A binder for this site on the Spermatogenesis-associated protein 20-like TRX domain-containing protein had to cover a chemically mixed surface. Hydrophobic side chains from helices, strands and loops lay beside charged and amide groups, and burying the former risked stripping water from the latter without supplying new partners. All structures and binding effects described here were computed, and none was measured.

The target sequence was: MASAAGGGENPKHTNRLAKEQRVDWYPWGQEAFEEARARDKPIFLSVGYSTCHWCHVMERESFEDEEAARLLNEHFVSIKVDREERPDVDRVYMTYVQALTGGGGWPMSVFLTPQLQPIMGTTYLPPKARDDGGPSYQDLPGRPSFSTVLRRITNIWQTRRDDLVQQVWLCWEGRGHGGCLFSSQGAGL

The starting binder sequence was: HELSIEELEELAREAERLANELYEEYVRKLRRGEFKSEDEIEDAAFLIEIARGILKFIEFKKRERQ

Modelled complex:
Amino acid sequence: MASAAGGGENPKHTNRLAKEQRVDWYPWGQEAFEEARARDKPIFLSVGYSTCHWCHVMERESFEDEEAARLLNEHFVSIKVDREERPDVDRVYMTYVQALTGGGGWPMSVFLTPQLQPIMGTTYLPPKARDDGGPSYQDLPGRPSFSTVLRRITNIWQTRRDDLVQQVWLCWEGRGHGGCLFSSQGAGL
Amino acid sequence: HELSIEELEELAREAERLANELYEEYVRKLRRGEFKSEDEIEDAAFLIEIARGILKFIEFKKRERQ
């Protein structure tokens, strides 16, 4: 942000840089998967549709939030899917979300390994609490904010990777005669 | 390839074992004051919830097969 005291020098750095904080969305596809593997980043998958009320709320309040976008761009590969264009992707991950929550709906937020295995998933996540006060995760038990989930997954990915991988690799693609708990082939690989 | 009921039961036992190990570690560190920050406590709790979510998914798949 440019200071008003130096305002004649280069004011365009403050106002126009706001667009640099938007989420760098990928479509579902190999480019995104290769980026996640190459950069060793988890994937954030957002599934919604064009007339979904809460999808528009999440876009405005979370994805257009400067801090959330920065966390996503720095620590994740972010994929946005329209369920009407990719019902196969929606179906695969909605099954997982239904198992965890007992219900379903959109927007759906799913965090994946670079091998497309779900780490966690849920429906709508609210934005963080304002920076003026309390931790957002403490406002509603069991309902952490979107930015809180991003920070926790980032920290676990960086410092507890082996523990996390042990949990999510219970479904072993290509391991002998057994099937797998979760197959990326159902989602277009 | 779909997992058999027997394979799902084995995965559930393994998922439960791994979640219990994380929980016992968490309780041990909490009692001994070995966490460095509130963030570390919360990250550990969140990892346990991830592990429990995997178990929930396996149990869901078992019910589908029955």

The binder had 66 residues and two helices, and every residue discussed with a higher number belongs to the target. Each trial changed the best binder so far, called the parent, which was replaced only when predicted binding improved.

## Trial 1: positions 53 and 56

The first trial changed glycine 53 to tyrosine and lysine 56 to methionine in the second helix. Both original residues grazed target Leu100, and Lys56 also grazed Ala99. The pair was predicted to make the binder looser than the parent. The binder adopted a different pose, with Tyr53 against target Pro118, Cys171 and Trp172 and Met56 against Gly174. The original arrangement may have lacked room for a ring in place of glycine.

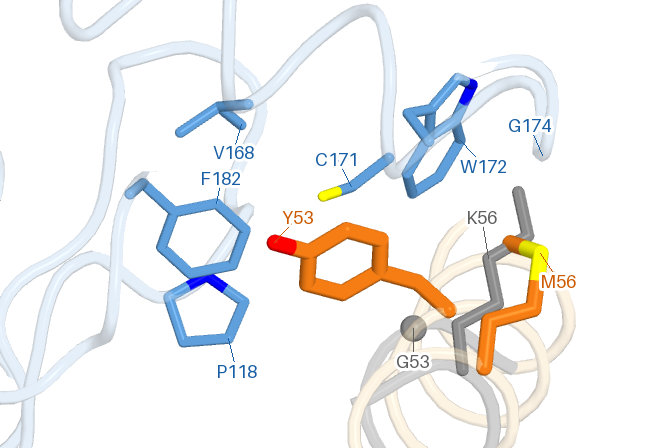
Glycine 53 to tyrosine and lysine 56 to methionine near target Pro118, Cys171, Trp172 and Gly174, with the old binder laid onto the new pose, old side chains gray, new ones orange and target residues blue. Throughout, dashed lines are the polar contacts of just the one model drawn; some don't hold up in repeat predictions, and the text doesn't count them.

## Trial 2: positions 18 and 51

Leucine 18 to histidine and alanine 51 to asparagine replaced residues resting on target Gln166 and Gln167, respectively. With these swapped in, the binder was expected to bind much like the parent. Both new side chains hydrogen-bonded to the backbone of target Asp163, but binder Leu22 and Asp43 lost packing contacts, which may have cancelled any gain.

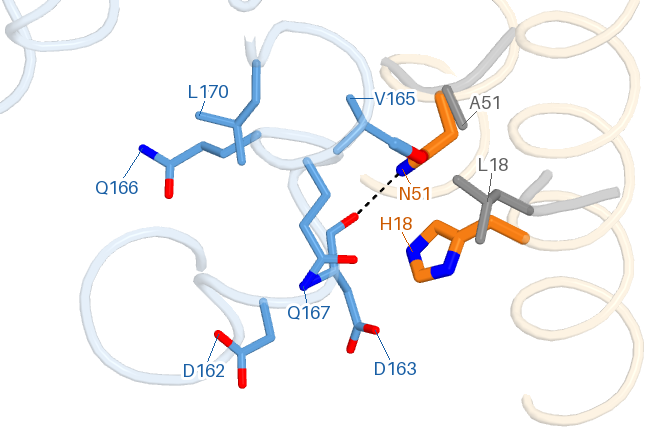
Leucine 18 to histidine and alanine 51 to asparagine near target Asp163, Gln166 and Gln167.

## Trial 3: positions 18 and 54

Leucine 18 to arginine was paired with isoleucine 54 to asparagine. Leu18 had touched target Gln166, and Ile54 had touched Val168. Placed in the parent, the changes shifted predicted binding favorably, and both were carried forward. Arg18 formed a salt bridge with target Asp163 and a hydrogen bond to Gln166, while Asn54 bonded to the backbone of Gln167 and met Cys171. Binder Asp39 also gained a salt bridge with Arg152. Satisfying polar groups plausibly helped, although neither change could be credited alone.

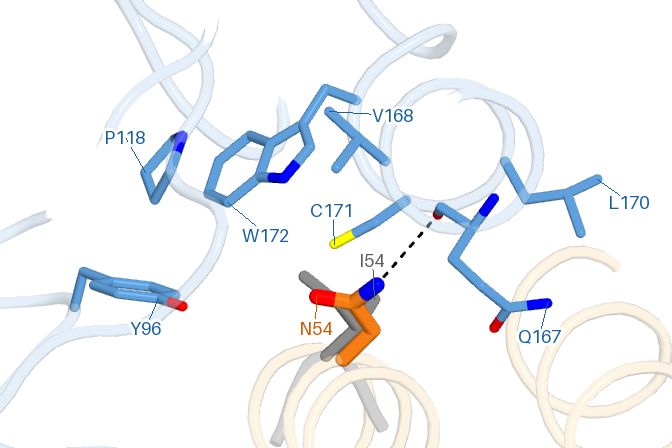
Isoleucine 54 to asparagine near target Gln167, Val168 and Cys171.

## Trial 4: positions 7 and 8

Glutamate 7 to aspartate and leucine 8 to alanine shortened first-helix residues that brushed target His177 and Leu181, respectively. Computed affinity was neither appreciably raised nor lowered. Neither replacement kept a steady contact, suggesting that these glancing interactions had contributed little to this parent.

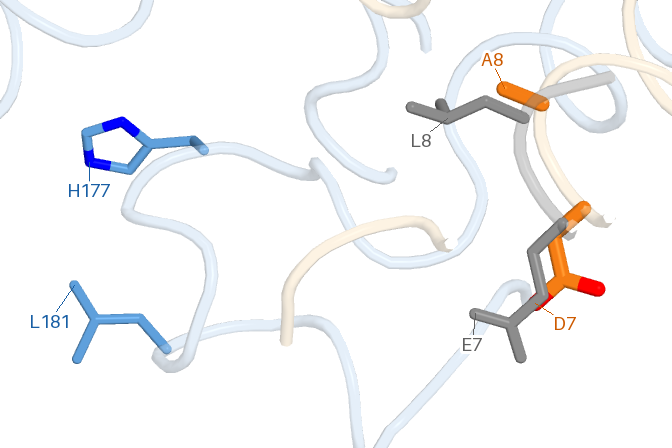
Glutamate 7 to aspartate and leucine 8 to alanine near target His177 and Leu181.

## Trial 5: positions 57 and 61

Phenylalanine 57 to glycine was combined with lysine 61 to glutamine. Phe57 had nestled among target Tyr96, Ala99, Trp172 and Leu181, and Lys61 had lain against Leu181. The changes were predicted to make the binder far looser. Gln61 retained its contact, whereas Gly57 merely skimmed Ala99. Vacating this hydrophobic patch was the likelier cause, perhaps compounded by glycine's poor helix propensity.

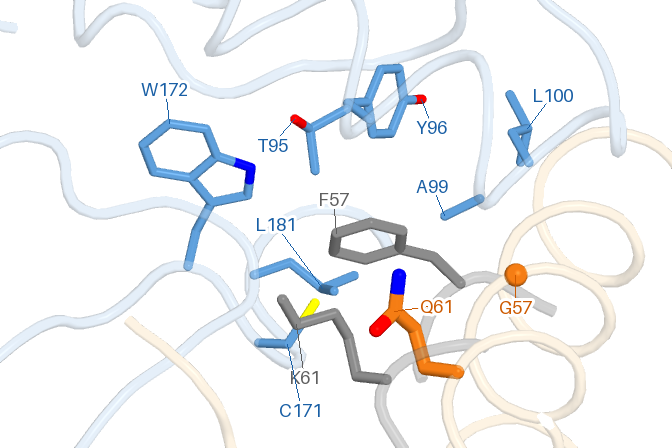
Phenylalanine 57 to glycine and lysine 61 to glutamine near target Tyr96, Ala99, Trp172 and Leu181.

## Trial 6: positions 46 and 57

Phenylalanine 46 to lysine and phenylalanine 57 to leucine removed one ring from target Arg152 and Ile156 and another from the patch around Tyr96. The binder ended up weaker in the prediction. Lys46 kept the same neighbors but brought a positive charge beside Arg152. Leu57 met Tyr96, Ala99, Leu100 and Phe182, while losing Trp172 and Leu181. Charge repulsion, reduced aromatic surface or both could have been responsible.

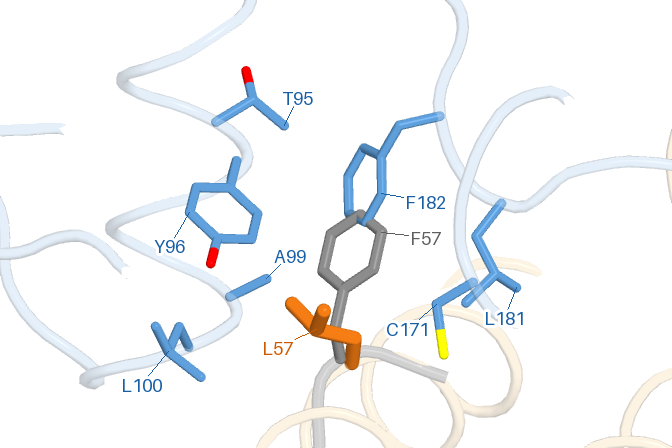
Phenylalanine 57 to leucine near target Tyr96, Ala99, Leu100, Leu181 and Phe182.

## Trial 7: positions 44 and 46

Alanine 44 to glutamine extended a residue just within reach of target Arg160, while phenylalanine 46 to tyrosine modified the ring against Arg152 and Ile156. Together they left modelled binding about where it was. Tyr46 lay against target Met120 and Arg152, apparently an adequate aromatic substitute. Gln44 hydrogen-bonded to Arg160, but binder Glu25 lost its salt bridge there, so one interaction may simply have replaced another.

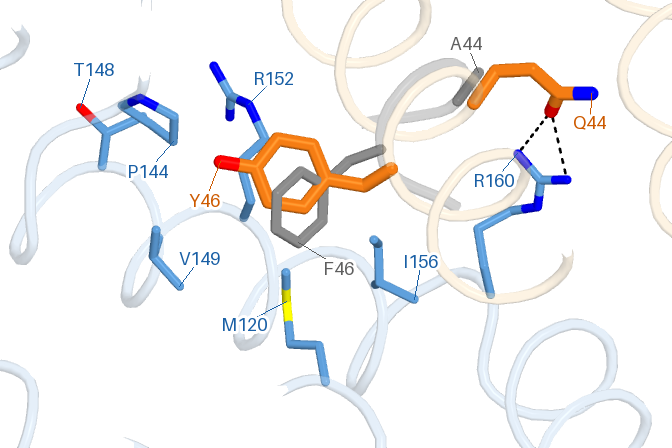
Phenylalanine 46 to tyrosine and alanine 44 to glutamine near target Met120, Arg152, Ile156 and Arg160.

## Trial 8: positions 46 and 47

Phenylalanine 46 to aspartate was joined by leucine 47 to tyrosine. Both original residues touched target Ile156; Phe46 also met Arg152, and Leu47 met Arg160, Asp163 and Leu164. Predicted affinity was sharply lowered. Asp46 formed a salt bridge with Arg152, and Tyr47 hydrogen-bonded to Asp163 and the Leu164 backbone. However, the pose shifted, and binder Glu25 and Asp39 lost their salt bridges. The new bonds probably could not repay the loss of a close hydrophobic fit.

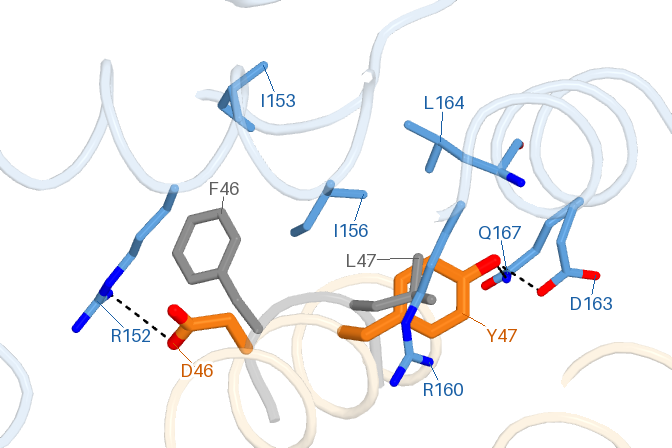
Leucine 47 to tyrosine and phenylalanine 46 to aspartate near target Arg152, Ile156, Asp163 and Leu164.

## Trial 9: positions 3 and 22

Leucine 3 to isoleucine altered a loop residue against target Gly179 and Leu181, and leucine 22 to phenylalanine altered a helical one against Asp163 and Gln167. The binder was predicted to be neither tighter nor looser. Ile3 retained Leu181 and Phe22 retained Asp163, suggesting that neither position demanded an exact hydrophobic shape.

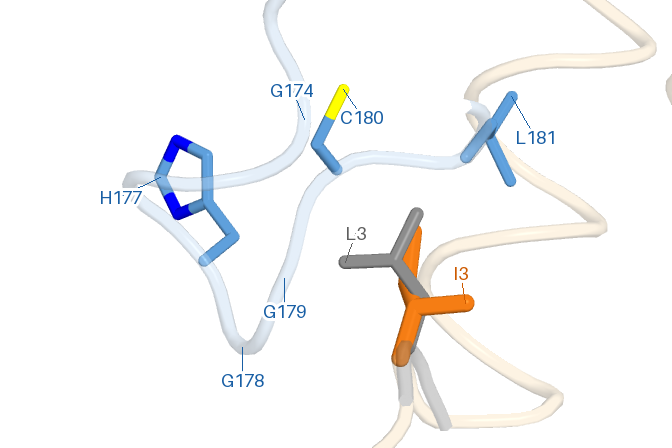
Leucine 3 to isoleucine near target Gly179 and Leu181.

## Trial 10: positions 2 and 14

Glutamate 2 to asparagine was combined with glutamate 14 to phenylalanine. Glu2 had no lasting partner, while Glu14 leaned on target Leu170. The resulting binder was expected to bind about as the parent did. Asn2 remained free and Phe14 stayed on Leu170, while binder Leu11 traded Leu181 for Leu170. Packing seemed to have been redistributed without net benefit.

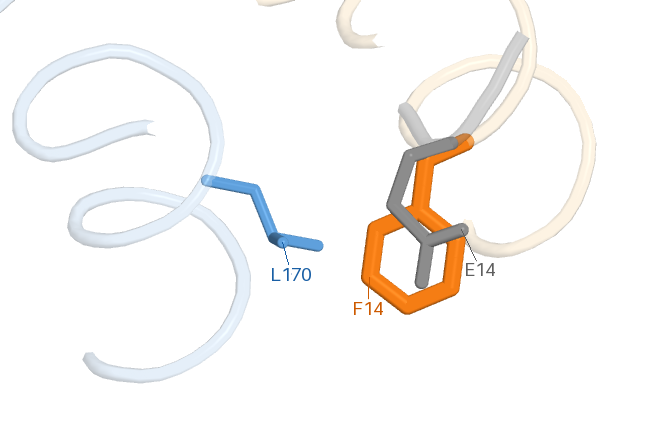
Glutamate 14 to phenylalanine beside target Leu170.

## Trial 11: positions 18 and 60

Arginine 18 to leucine withdrew the side chain engaging target Asp163, Gln166 and Gln167, and phenylalanine 60 to asparagine removed a ring from Ala99. In the parent, these changes left computed binding essentially unchanged. Leu18 touched only Gln166, and Asn60 hydrogen-bonded to the Ala99 backbone. Unless Asn60 compensated, the arginine's salt bridge was dispensable, which pointed toward Asn54 as the more useful change in trial 3.

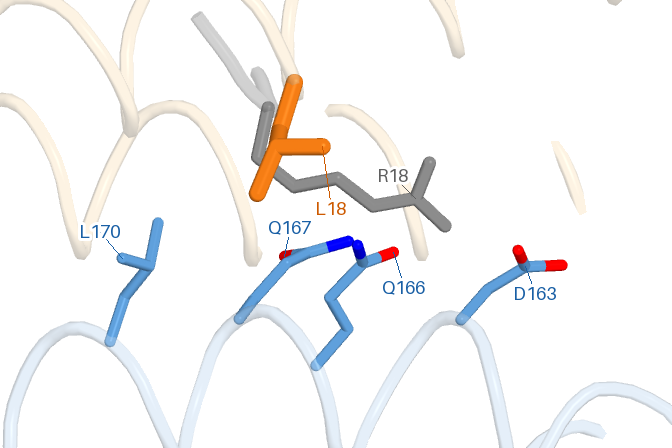
Arginine 18 to leucine near target Asp163, Gln166 and Gln167.

## Trial 12: positions 1 and 54

Histidine 1 to glutamine accompanied asparagine 54 to leucine. His1 had brushed the target loop from Gly178 to Cys180, and Asn54 had touched Cys171 and bonded to the Gln167 backbone. Predicted affinity was lowered. Gln1 made a backbone hydrogen bond with Cys180, while Leu54 rested on Gln167 and Leu181 without a polar bond. Like trial 3, this suggested that position 54 benefited from a side chain able to pair with the target backbone.

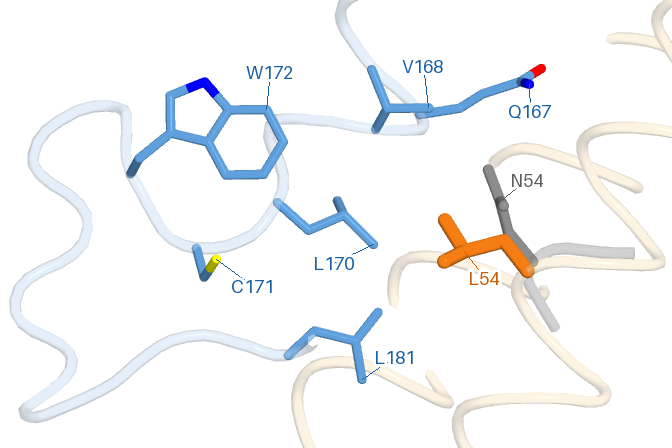
Asparagine 54 to leucine near target Gln167, Cys171 and Leu181.

## Trial 13: positions 42 and 47

Glutamate 42 to tryptophan replaced a neighbor of target Arg152, and leucine 47 to asparagine replaced the residue seated among Ile156, Arg160, Asp163 and Leu164. The pair was predicted to loosen binding greatly. Trp42 spread across target Pro135, Pro141, Pro144, Thr148 and Arg152, but Asn47 made only faint contacts and binder Phe46 lost Ile156. New peripheral packing apparently did not make up for a disrupted hydrophobic center.

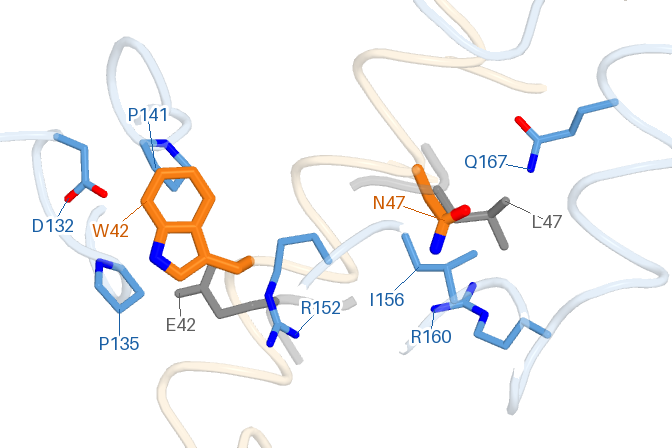
Glutamate 42 to tryptophan and leucine 47 to asparagine near target Pro135, Pro141, Arg152, Ile156 and Arg160.

## Trial 14: positions 25 and 43

Glutamate 25 to valine and aspartate 43 to tyrosine removed salt-bridge partners of target Arg160 and Arg152, respectively. Glu25 had also lain near the like-charged Asp163, and Asp43 had hydrogen-bonded to Asn155. The modelled binder ended up much weaker. Val25 made no steady contact. Tyr43 kept the Asn155 bond and reached Ile156 and Arg160, while binder Leu47 lost Leu164. Lost charge pairing, and perhaps crowding by the ring, offered likely explanations.

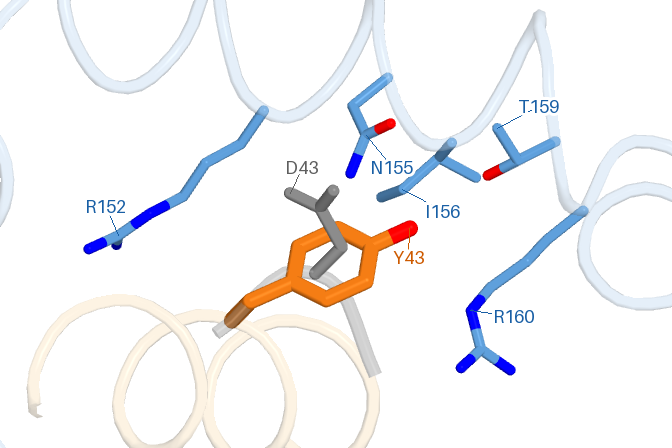
Aspartate 43 to tyrosine near target Arg152, Asn155, Ile156 and Arg160.

## Trial 15: positions 3 and 54

Leucine 3 to proline was paired with asparagine 54 to glutamine. Leu3 had touched target Gly179 and Leu181, while Asn54 had engaged Cys171 and the Gln167 backbone. The changes shifted predicted binding favorably, and both entered the parent. In a shifted pose, Gln54 hydrogen-bonded to target Tyr96 and the backbones of Pro118 and Val168. Pro3 met Trp172 and Leu181, and binder Glu7 gained a hydrogen bond to Trp172. The longer amide probably reached partners that asparagine could not, though the proline may have shared the credit.

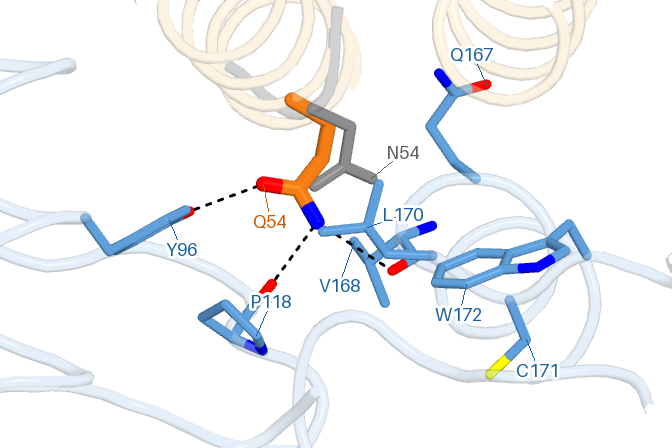
Asparagine 54 to glutamine near target Tyr96, Pro118, Gln167 and Val168.

## Trial 16: positions 2 and 50

Glutamate 2 to leucine changed a residue without a steady partner, and isoleucine 50 to valine trimmed one lying against target Ile119 and Leu164. Computed affinity fell below the parent's. Leu2 only skimmed target Gly179 and Cys180. Val50 kept the same neighbors, but the hydrogen bonds from binder Gln54 to Tyr96 and from Glu7 to Trp172 disappeared. The smaller side chain may have filled its space less well and unsettled the surrounding fit.

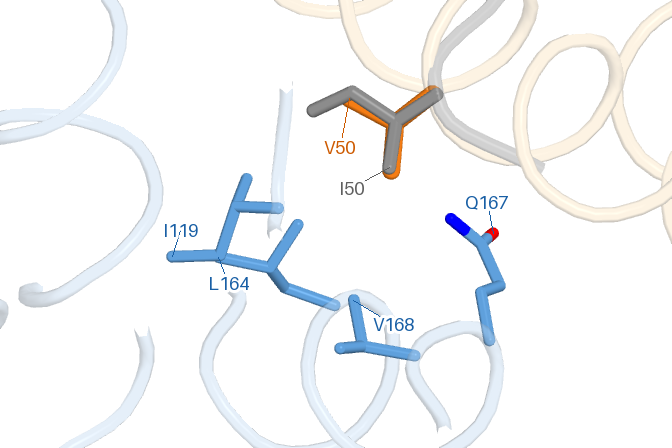
Isoleucine 50 to valine near target Ile119 and Leu164.

## Trial 17: positions 1 and 64

Histidine 1 to glycine and glutamate 64 to glutamine lay near opposite ends of the binder. His1 had grazed target Trp172, and Glu64 had no regular contact. The binder was predicted to be about as tight as the parent. Neither new residue held a steady contact, consistent with both lying outside the working interface.

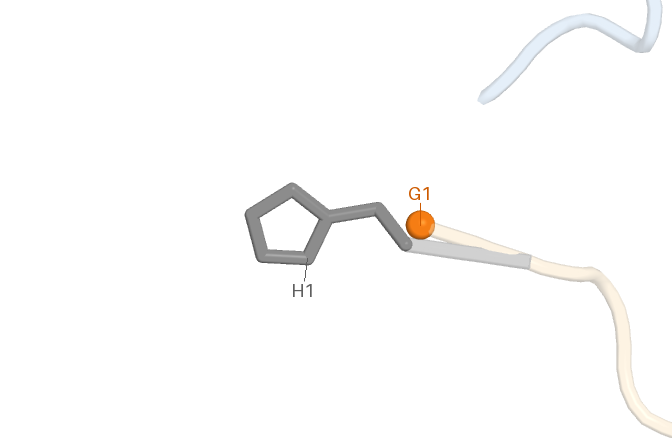
Histidine 1 to glycine, with no target residue close enough to be drawn.

## Trial 18: positions 47 and 56

Leucine 47 to glycine was combined with lysine 56 to phenylalanine. Leu47 had contacted target Ile156, Arg160 and Leu164, while Lys56 had lain along Leu100 and hydrogen-bonded to its backbone. With both swapped in, the binder was predicted to be far weaker. The pose shifted, Gly47 had no stable contact, and Phe56 touched Leu100 without the hydrogen bond. The empty space at position 47 was probably the larger cost, as every trial replacing that leucine had fared very poorly.

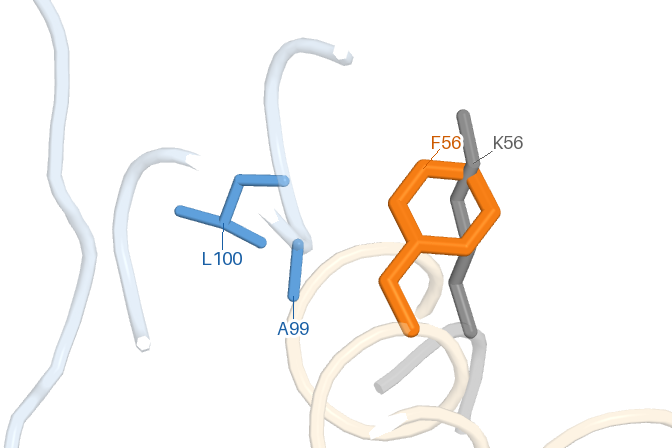
Lysine 56 to phenylalanine near target Ala99 and Leu100.

## The resulting design and the preferences of the site

The best design was that of trial 15, which had a confidently modelled interface and was predicted to bind better than the starting binder. Its net changes were leucine 3 to proline, leucine 18 to arginine and isoleucine 54 to glutamine.

Its sequence was: HEPSIEELEELAREAERRANELYEEYVRKLRRGEFKSEDEIEDAAFLIEIARGQLKFIEFKKRERQ

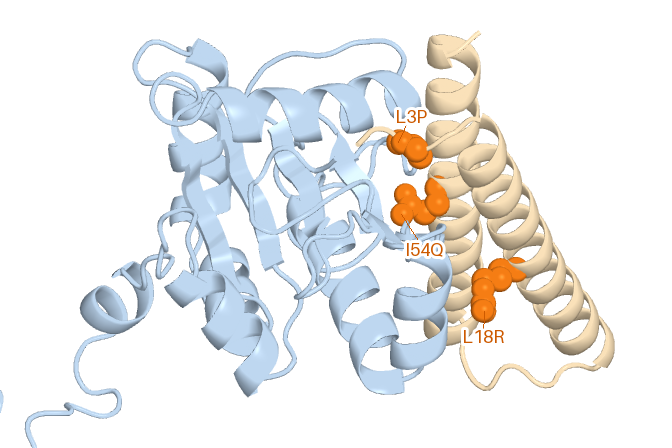
The whole final complex, with the target pale blue, the binder pale orange and side chains differing from the start shown as orange spheres.

Because changes came in pairs, individual preferences remained inferences. The predictions favored an interface carried by the binder's second helix, with leucine at 47 against target Ile156 and Leu164, isoleucine at 50 against Ile119, an aromatic ring at 46 beside Met120 and Arg152, and phenylalanine at 57 against Tyr96 and Ala99. Within this hydrophobic stretch they favored an amide at 54, best of all glutamine, tested alongside proline at 3. At the margins, they favored keeping acids at 25 and 43 opposite target Arg160 and Arg152, and lysine at 56 by the Leu100 backbone.

The chain ends and binder positions 14, 18, 22 and 60 appeared more tolerant. The predictions disfavored shrinking the hydrophobic anchors, placing a charge at 46, introducing polar or bulky residues at 47 and, more tentatively, putting a large ring at 43 or 53. New hydrogen bonds or peripheral packing were not predicted to rescue a design whose central fit had been lost.